User: The target is primosomal replication protein N from Alteromonadaceae: MFENSLVIAGQIASQPVRKTSPAGIEHCYLVLEHSSEQLEAGLVRRVWCKIRVIASGQPITTQTNNLQLGMAIRVTGFIQRQEMASGVAQLVIHAKQIERLD
The starting nanobody, numbered sequentially like the target, is: EVQLQASGGGLVQAGGSLRLSCAASGSDFGIESMAWYRQSPGKERELVAKSDALGISYADSVKGRFTISNDAAKNTVDLQMNSLKPEDTAVYYCNAEVILVDDDRIDEEDVWGQGTQVTVSS

Advisor: All structures and binding changes here are computational predictions, not experimental observations.

User: What happens with threonine in place of the nanobody's Ile31, leucine in place of Ile99 and methionine in place of Val101?

Advisor: This mutant is predicted to weaken binding sharply and has no reliable pose. In the starting design, our reference, Ile31 in CDR1 rests on target Gln15, while Ile99 and Val101 in CDR3 both cover target Val17. Changing their branched shapes may spoil that fit.

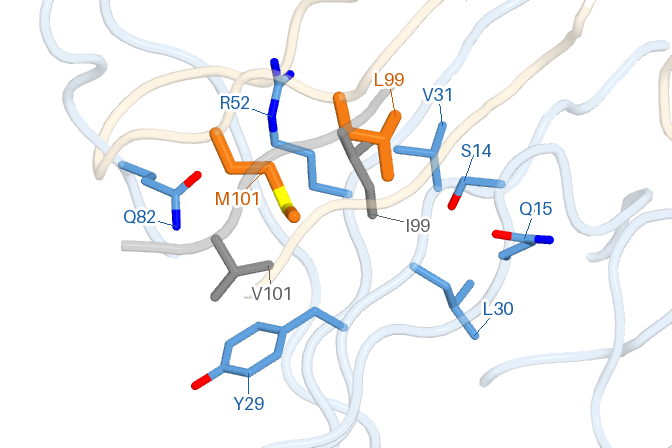
Leu99 and Met101, overlaid on the reference pose near target Ser14 and Tyr29, with old side chains gray, new ones orange and target residues blue. In every panel, a dashed line is a polar contact in that particular model; a bond that most other predictions lack is treated as absent in the text.

User: What about asparagine in place of Asp52, isoleucine in place of Leu54 and serine in place of Asp107?

Advisor: Binding is predicted to be greatly impaired. Positions 52 and 54 in CDR2 make little contact either way, but the shorter Ser107 loses aspartate's packing on target Met84. The nanobody shifts, and its Asp104 stops packing against target Tyr29.

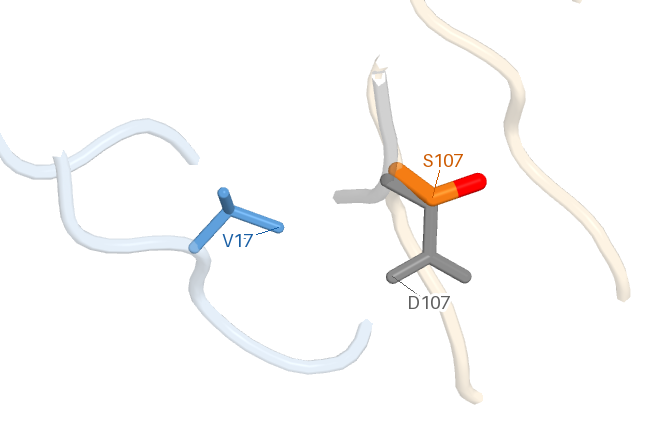
Serine in place of Asp107, with the old binder overlaid on the new pose and target Val17 drawn.

User: And tryptophan in place of Val101, alanine in place of Asp104 and leucine in place of Asp107?

Advisor: These are predicted to weaken binding severely, leaving the placement uncertain. Val101 fits against target Val17, Lys19 and Tyr29, where tryptophan may be too bulky. Alanine also cannot make Asp104's hydrogen bond to that tyrosine.

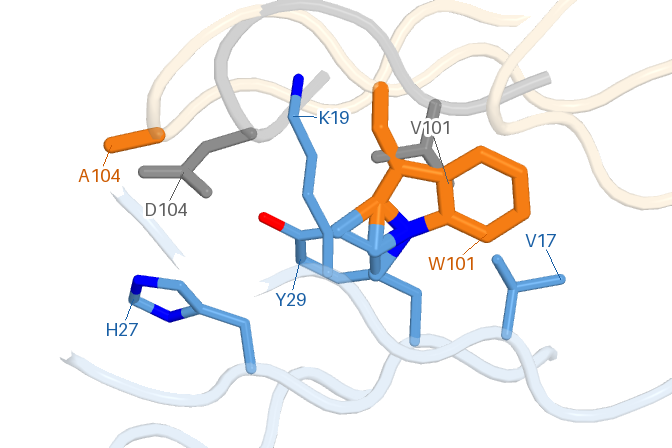
Trp101 and Ala104 with target Val17, Lys19, His27 and Tyr29.

User: How about asparagine in place of Ile31, tyrosine in place of Leu54 and glycine in place of Val101?

Advisor: The mutant is predicted to impair binding heavily, and no dependable complex emerges. Glycine removes the side chain that covers target Val17 and Tyr29, and polar asparagine may pack less well on target Gln15.

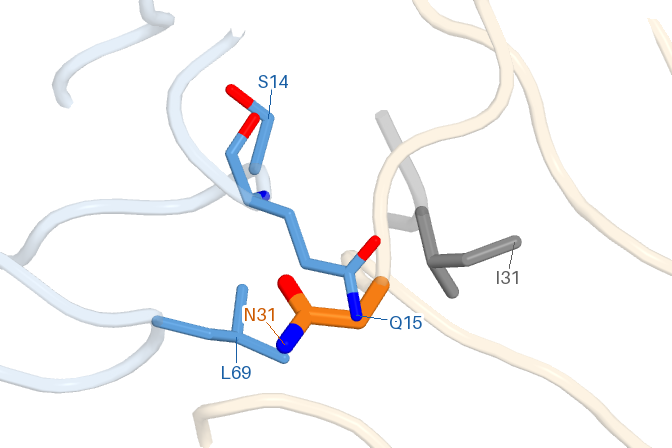
Asn31 overlaid on the reference pose near target Ser14, Gln15 and Leu69.

User: What of leucine in place of both Ile31 and Ala53, with serine in place of Asp104?

Advisor: Binding is predicted to weaken greatly, with no settled pose. Ala53 in CDR2 sits against target Leu69, possibly with little room for more. The edits also disturb side chains touching target Gln15 and Tyr29, so the cause is unclear.

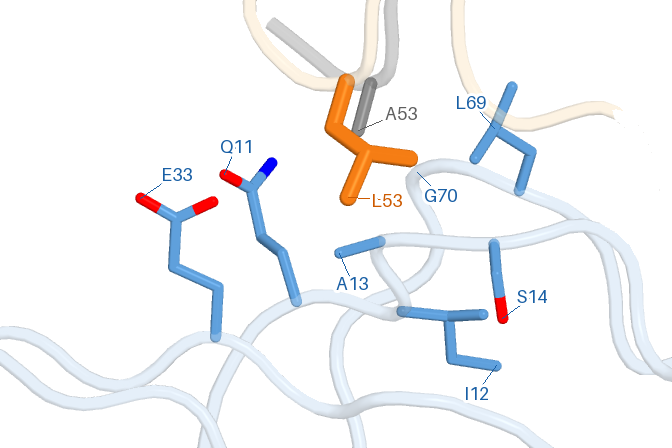
Leu53 overlaid on the reference pose near target Ala13, Glu33 and Leu69.

User: What about histidine in place of Gly30 and glutamate in place of Ile106?

Advisor: The pair is predicted to impair binding severely and yields no trustworthy structure. Ile106 in CDR3 lies against target Tyr29 and Arg52, and its backbone hydrogen-bonds to Arg52 and Gln82. Glutamate might pair with the arginine but offers less nonpolar surface.

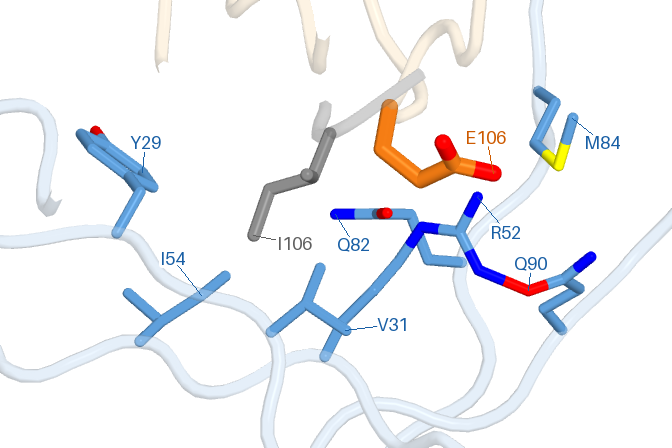
Glu106 overlaid on the reference pose near target Tyr29, Arg52 and Gln82.

User: And arginine in place of Gly30 with aspartate in place of Ile106?

Advisor: These too are predicted to weaken binding sharply, without a credible pose. Aspartate again puts charge at a packing position. Gly30 only grazes target Gln15 and Val17, but its flexibility may help shape CDR1.

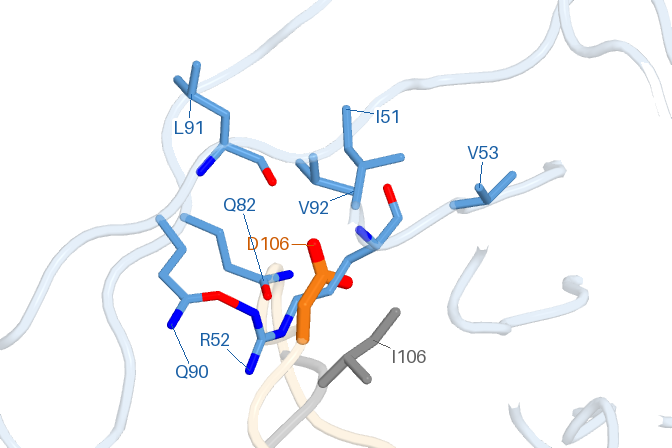
Asp106 overlaid on the reference pose near target Arg52, Val53 and Gln82.

User: How do tryptophan in place of Phe29, phenylalanine in place of Leu54 and arginine in place of Ile106 fare?

Advisor: They are predicted to impair binding greatly, and the placement is unresolved. Phe29 and Leu54 hardly reach the target, whereas Arg106 would bring positive charge beside target Arg52, which may repel it.

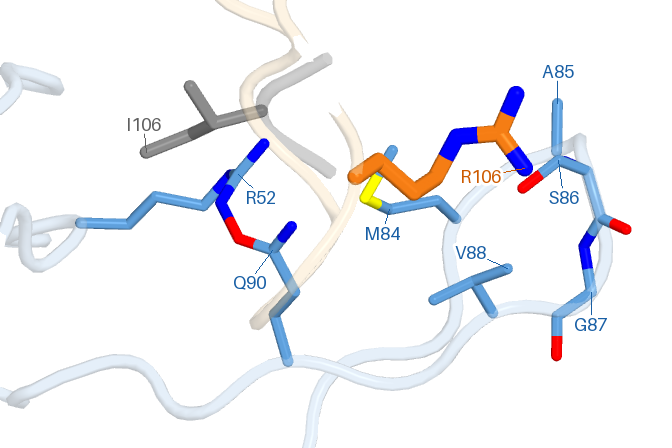
Arg106 overlaid on the reference pose near target Arg52, Met84 and Gln90.

User: What about arginine in place of Phe29 and asparagine in place of Asp107?

Advisor: Binding is predicted to weaken drastically, with no reliable arrangement. Phe29 only brushes target Val17, and asparagine resembles the aspartate resting on target Met84, so contacts explain little. Perhaps the phenylalanine supports CDR1 from within.

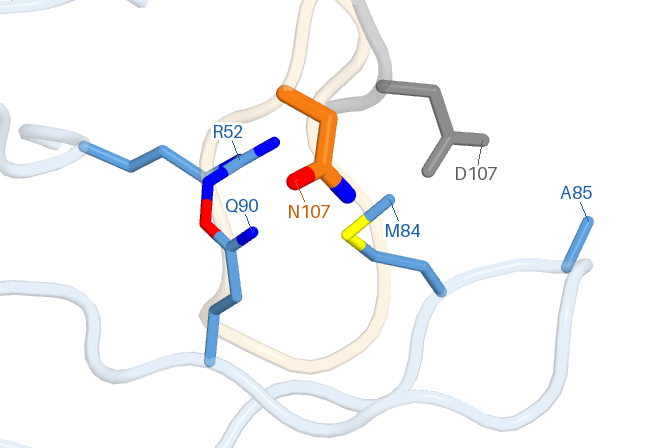
Asn107 overlaid on the reference pose near target Arg52, Met84 and Ala85.

User: And isoleucine in place of Phe29, serine in place of Ile31 and glutamate in place of Asp107?

Advisor: This combination is predicted to impair binding severely and gives no convincing complex. Serine could keep Ile31's backbone hydrogen bonds to target Gln15 but offers less packing. Glutamate's own effect cannot be separated out.

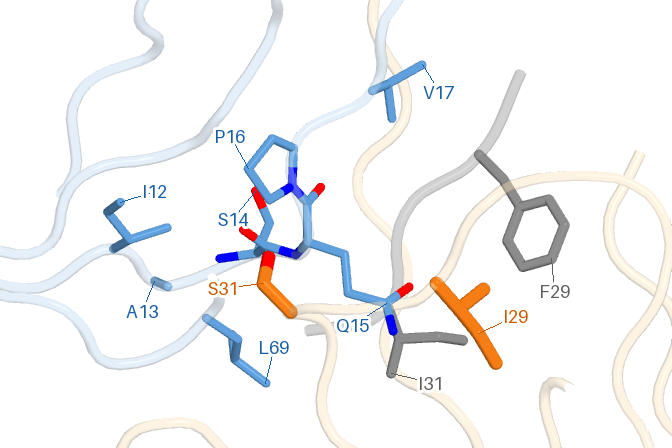
Ser31 and Ile29 overlaid on the reference pose near target Ser14, Gln15 and Val17.

User: What about glutamate in place of Gly30, aspartate in place of Leu54 and methionine in place of Asp104?

Advisor: These are predicted to weaken binding greatly, leaving the pose in doubt. Methionine gives up aspartate's hydrogen bond to target Tyr29, and Glu30 may constrain CDR1. Asp54 might also meet repulsion from target Glu33.

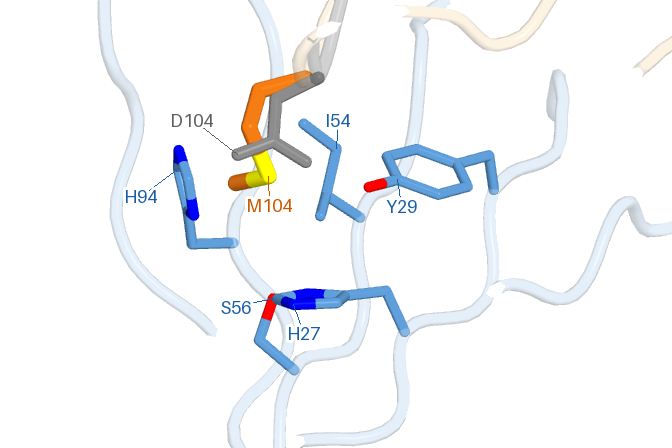
Met104 overlaid on the reference pose near target His27, Tyr29 and Ile54.

User: How about methionine in place of Glu32, leucine in place of Ile56 and glycine in place of Asp104?

Advisor: This mutant is predicted to improve binding and becomes the reference. Glu32 packed only on target Ser14, while methionine also reaches Ala13 and Val31, nonpolar neighbours that plausibly suit it. Leu56 makes no lasting contact. Gly104 gives up target Tyr29 but keeps the backbone hydrogen bond to Gln82, so the aspartate side chain is dispensable here.

Elsewhere, the nanobody's Glu108 gains salt bridges to target Lys50 and Arg52, while its Val101 leaves target Lys19. No single edit can take the credit.

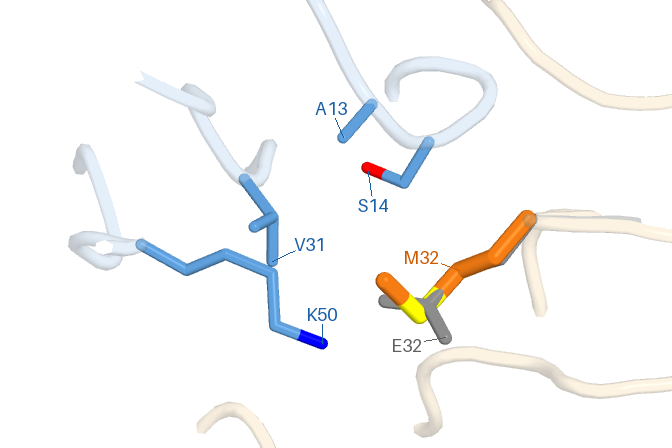
Methionine in place of Glu32, with target Ala13, Ser14, Val31 and Lys50.

User: What about phenylalanine in place of Asp28, serine in place of Phe29 and leucine in place of Ala53?

Advisor: Binding is predicted to be heavily impaired, with no dependable pose. Phenylalanine cannot form Asp28's salt bridge to target Lys19, serine removes a possible support for CDR1, and leucine may again crowd target Leu69.

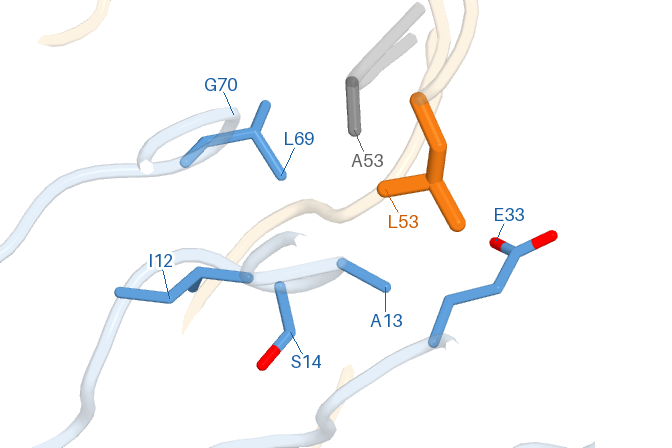
Leu53 overlaid on the reference pose near target Ile12, Glu33 and Leu69.

User: And glutamine in place of Asp28 with methionine in place of Ile106?

Advisor: The pair is predicted to weaken binding. Neutral Gln28 still touches target Lys19 but loses the salt bridge, and the nanobody's Glu108 loses its bridge to target Lys50. Met106 keeps isoleucine's contacts and adds target Leu30 and a backbone hydrogen bond to Gln82, so the lost charge pairs seem the likelier cause.

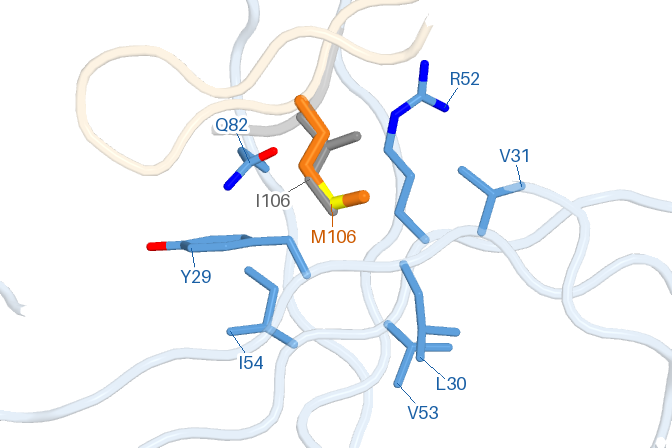
Methionine in place of Ile106, with target Tyr29, Leu30, Arg52 and Gln82.

User: What do arginine in place of Leu54 and glutamate in place of Asp107 do?

Advisor: They are predicted to strengthen binding, and both are carried into the new reference. Leu54 only skimmed target Gln11, whereas long, positive arginine forms a salt bridge with target Glu33. Asp107 had only glancing contacts in the previous reference. Glutamate, one carbon longer, packs on target Met84 and hydrogen-bonds to the backbone of Ala85. Either edit or both could supply the gain.

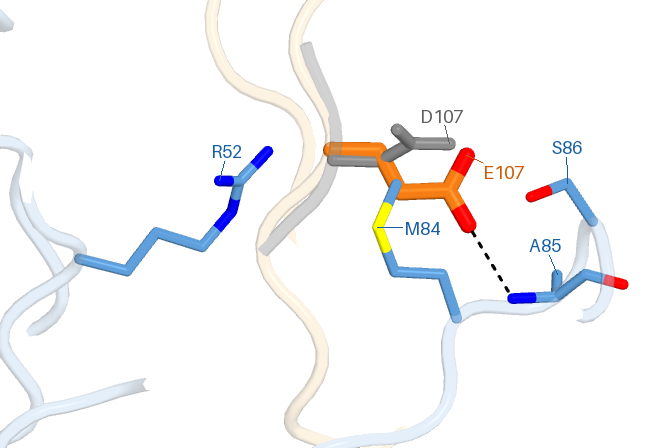
Glutamate in place of Asp107, with target Arg52, Met84, Ala85 and Ser86.

User: How about arginine in place of Ile31 and leucine in place of Ile99?

Advisor: This mutant is predicted to impair binding. Arg31 keeps the backbone-to-backbone hydrogen bond with target Gln15 but loses the other bond and the packing. Leu99 trades target Val17 for Leu30 and Val31. The nanobody's Asp28 and Asn75 also lose target Lys19 and Gln15, respectively, suggesting that this side loosens.

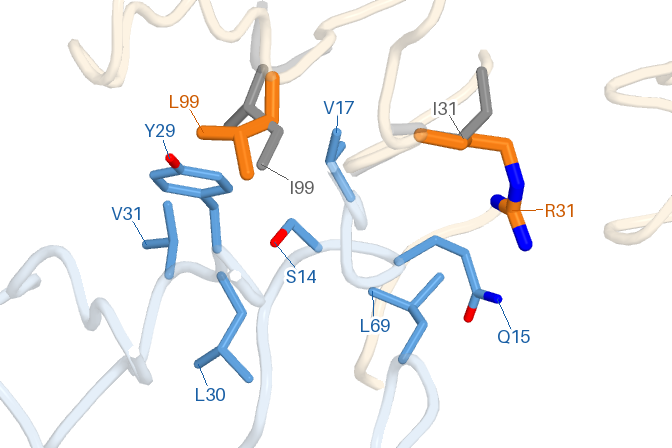
Leu99 and Arg31 with target Ser14, Gln15, Val17 and Val31.

User: And tyrosine in place of Phe29 with glycine in place of Ile106?

Advisor: Binding is predicted to weaken. The new tyrosine, like phenylalanine, scarcely meets target Val17. Gly106 keeps a backbone hydrogen bond to target Arg52 but loses the one to Gln82 and all packing on Tyr29 and Arg52. The nanobody's Ile99 moves against that arginine, perhaps filling the gap, while its Ile31 and Asn75 lose hydrogen bonds to target Gln15.

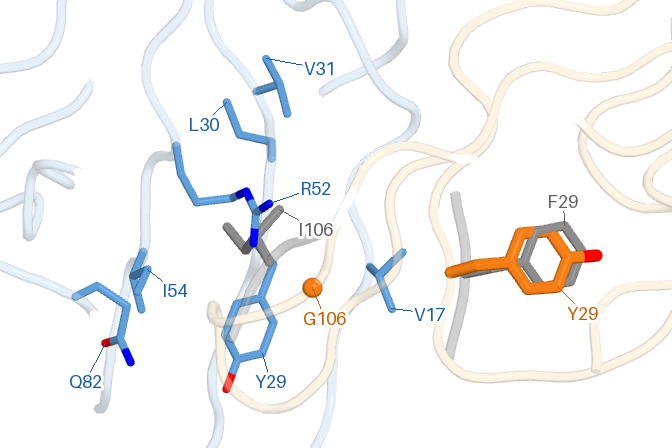
Gly106 and Tyr29 of the nanobody with target Val17, Tyr29, Arg52 and Gln82.

User: What about arginine in place of Gly30 and valine in place of Ile99?

Advisor: These are predicted to impair binding sharply, with no credible placement. Valine may be too short to span target Ser14 and Val17 as Ile99 does. Every mutant replacing Gly30 fares very poorly, though none changes it alone.

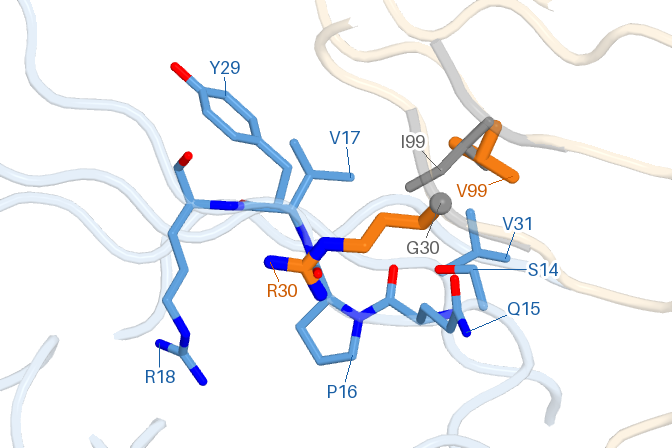
Val99 and Arg30 overlaid on the reference pose near target Ser14, Gln15 and Val17.

User: And leucine in place of both Asp28 and Ile106?

Advisor: The mutant is predicted to weaken binding greatly, and its pose is uncertain. Leu28 cannot pair with the charge of target Lys19. Leu106 stays nonpolar, but its different branching may fit target Tyr29 and Arg52 less well.

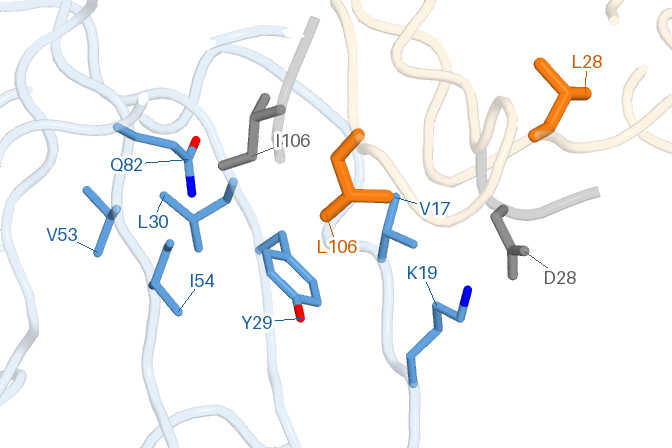
Leu106 and Leu28 overlaid on the reference pose near target Lys19, Tyr29 and Gln82.

User: Which design comes out best overall?

Advisor: The reference carrying Met32, Arg54, Leu56, Gly104 and Glu107 is predicted to improve binding over the start, with a confidently modelled interface: EVQLQASGGGLVQAGGSLRLSCAASGSDFGIMSMAWYRQSPGKERELVAKSDARGLSYADSVKGRFTISNDAAKNTVDLQMNSLKPEDTAVYYCNAEVILVDDGRIEEEDVWGQGTQVTVSS

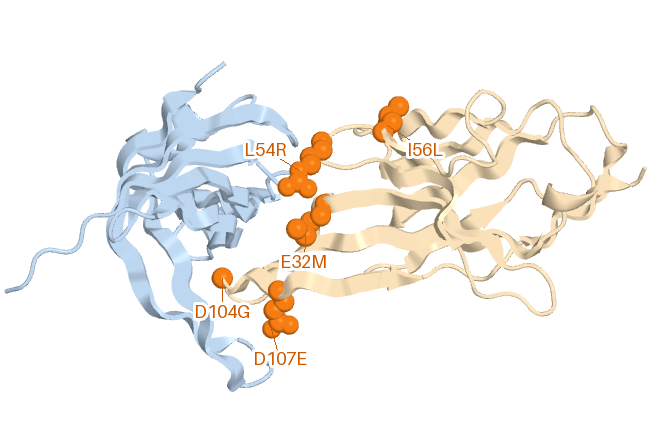
The final complex, with the target pale blue, the nanobody pale orange and side chains that differ from the start as orange spheres.

User: What does this target want from a binder?

Advisor: The predictions favor a nonpolar centre: the nanobody's Ile31 on target Gln15, Met32 on Ala13 and Ser14, small Ala53 on Leu69, Ile99 and Val101 around Val17, and Ile106 on Tyr29 and Arg52. Around it they favor complementary charges, with the nanobody's Asp28, Arg54 and Glu108 facing target Lys19, Glu33 and Lys50, and Glu107 reaching target Met84 and Ala85. Backbone hydrogen bonds from positions 31, 104 and 106 help hold the loops, and glycine suffices at 104.

They disfavor losing the charge at 28, replacing Phe29 or Gly30, enlarging Ala53, reshaping positions 31, 99 and 101, and putting charge or glycine at 106. Since every mutant combines edits, these preferences for individual positions remain inferences.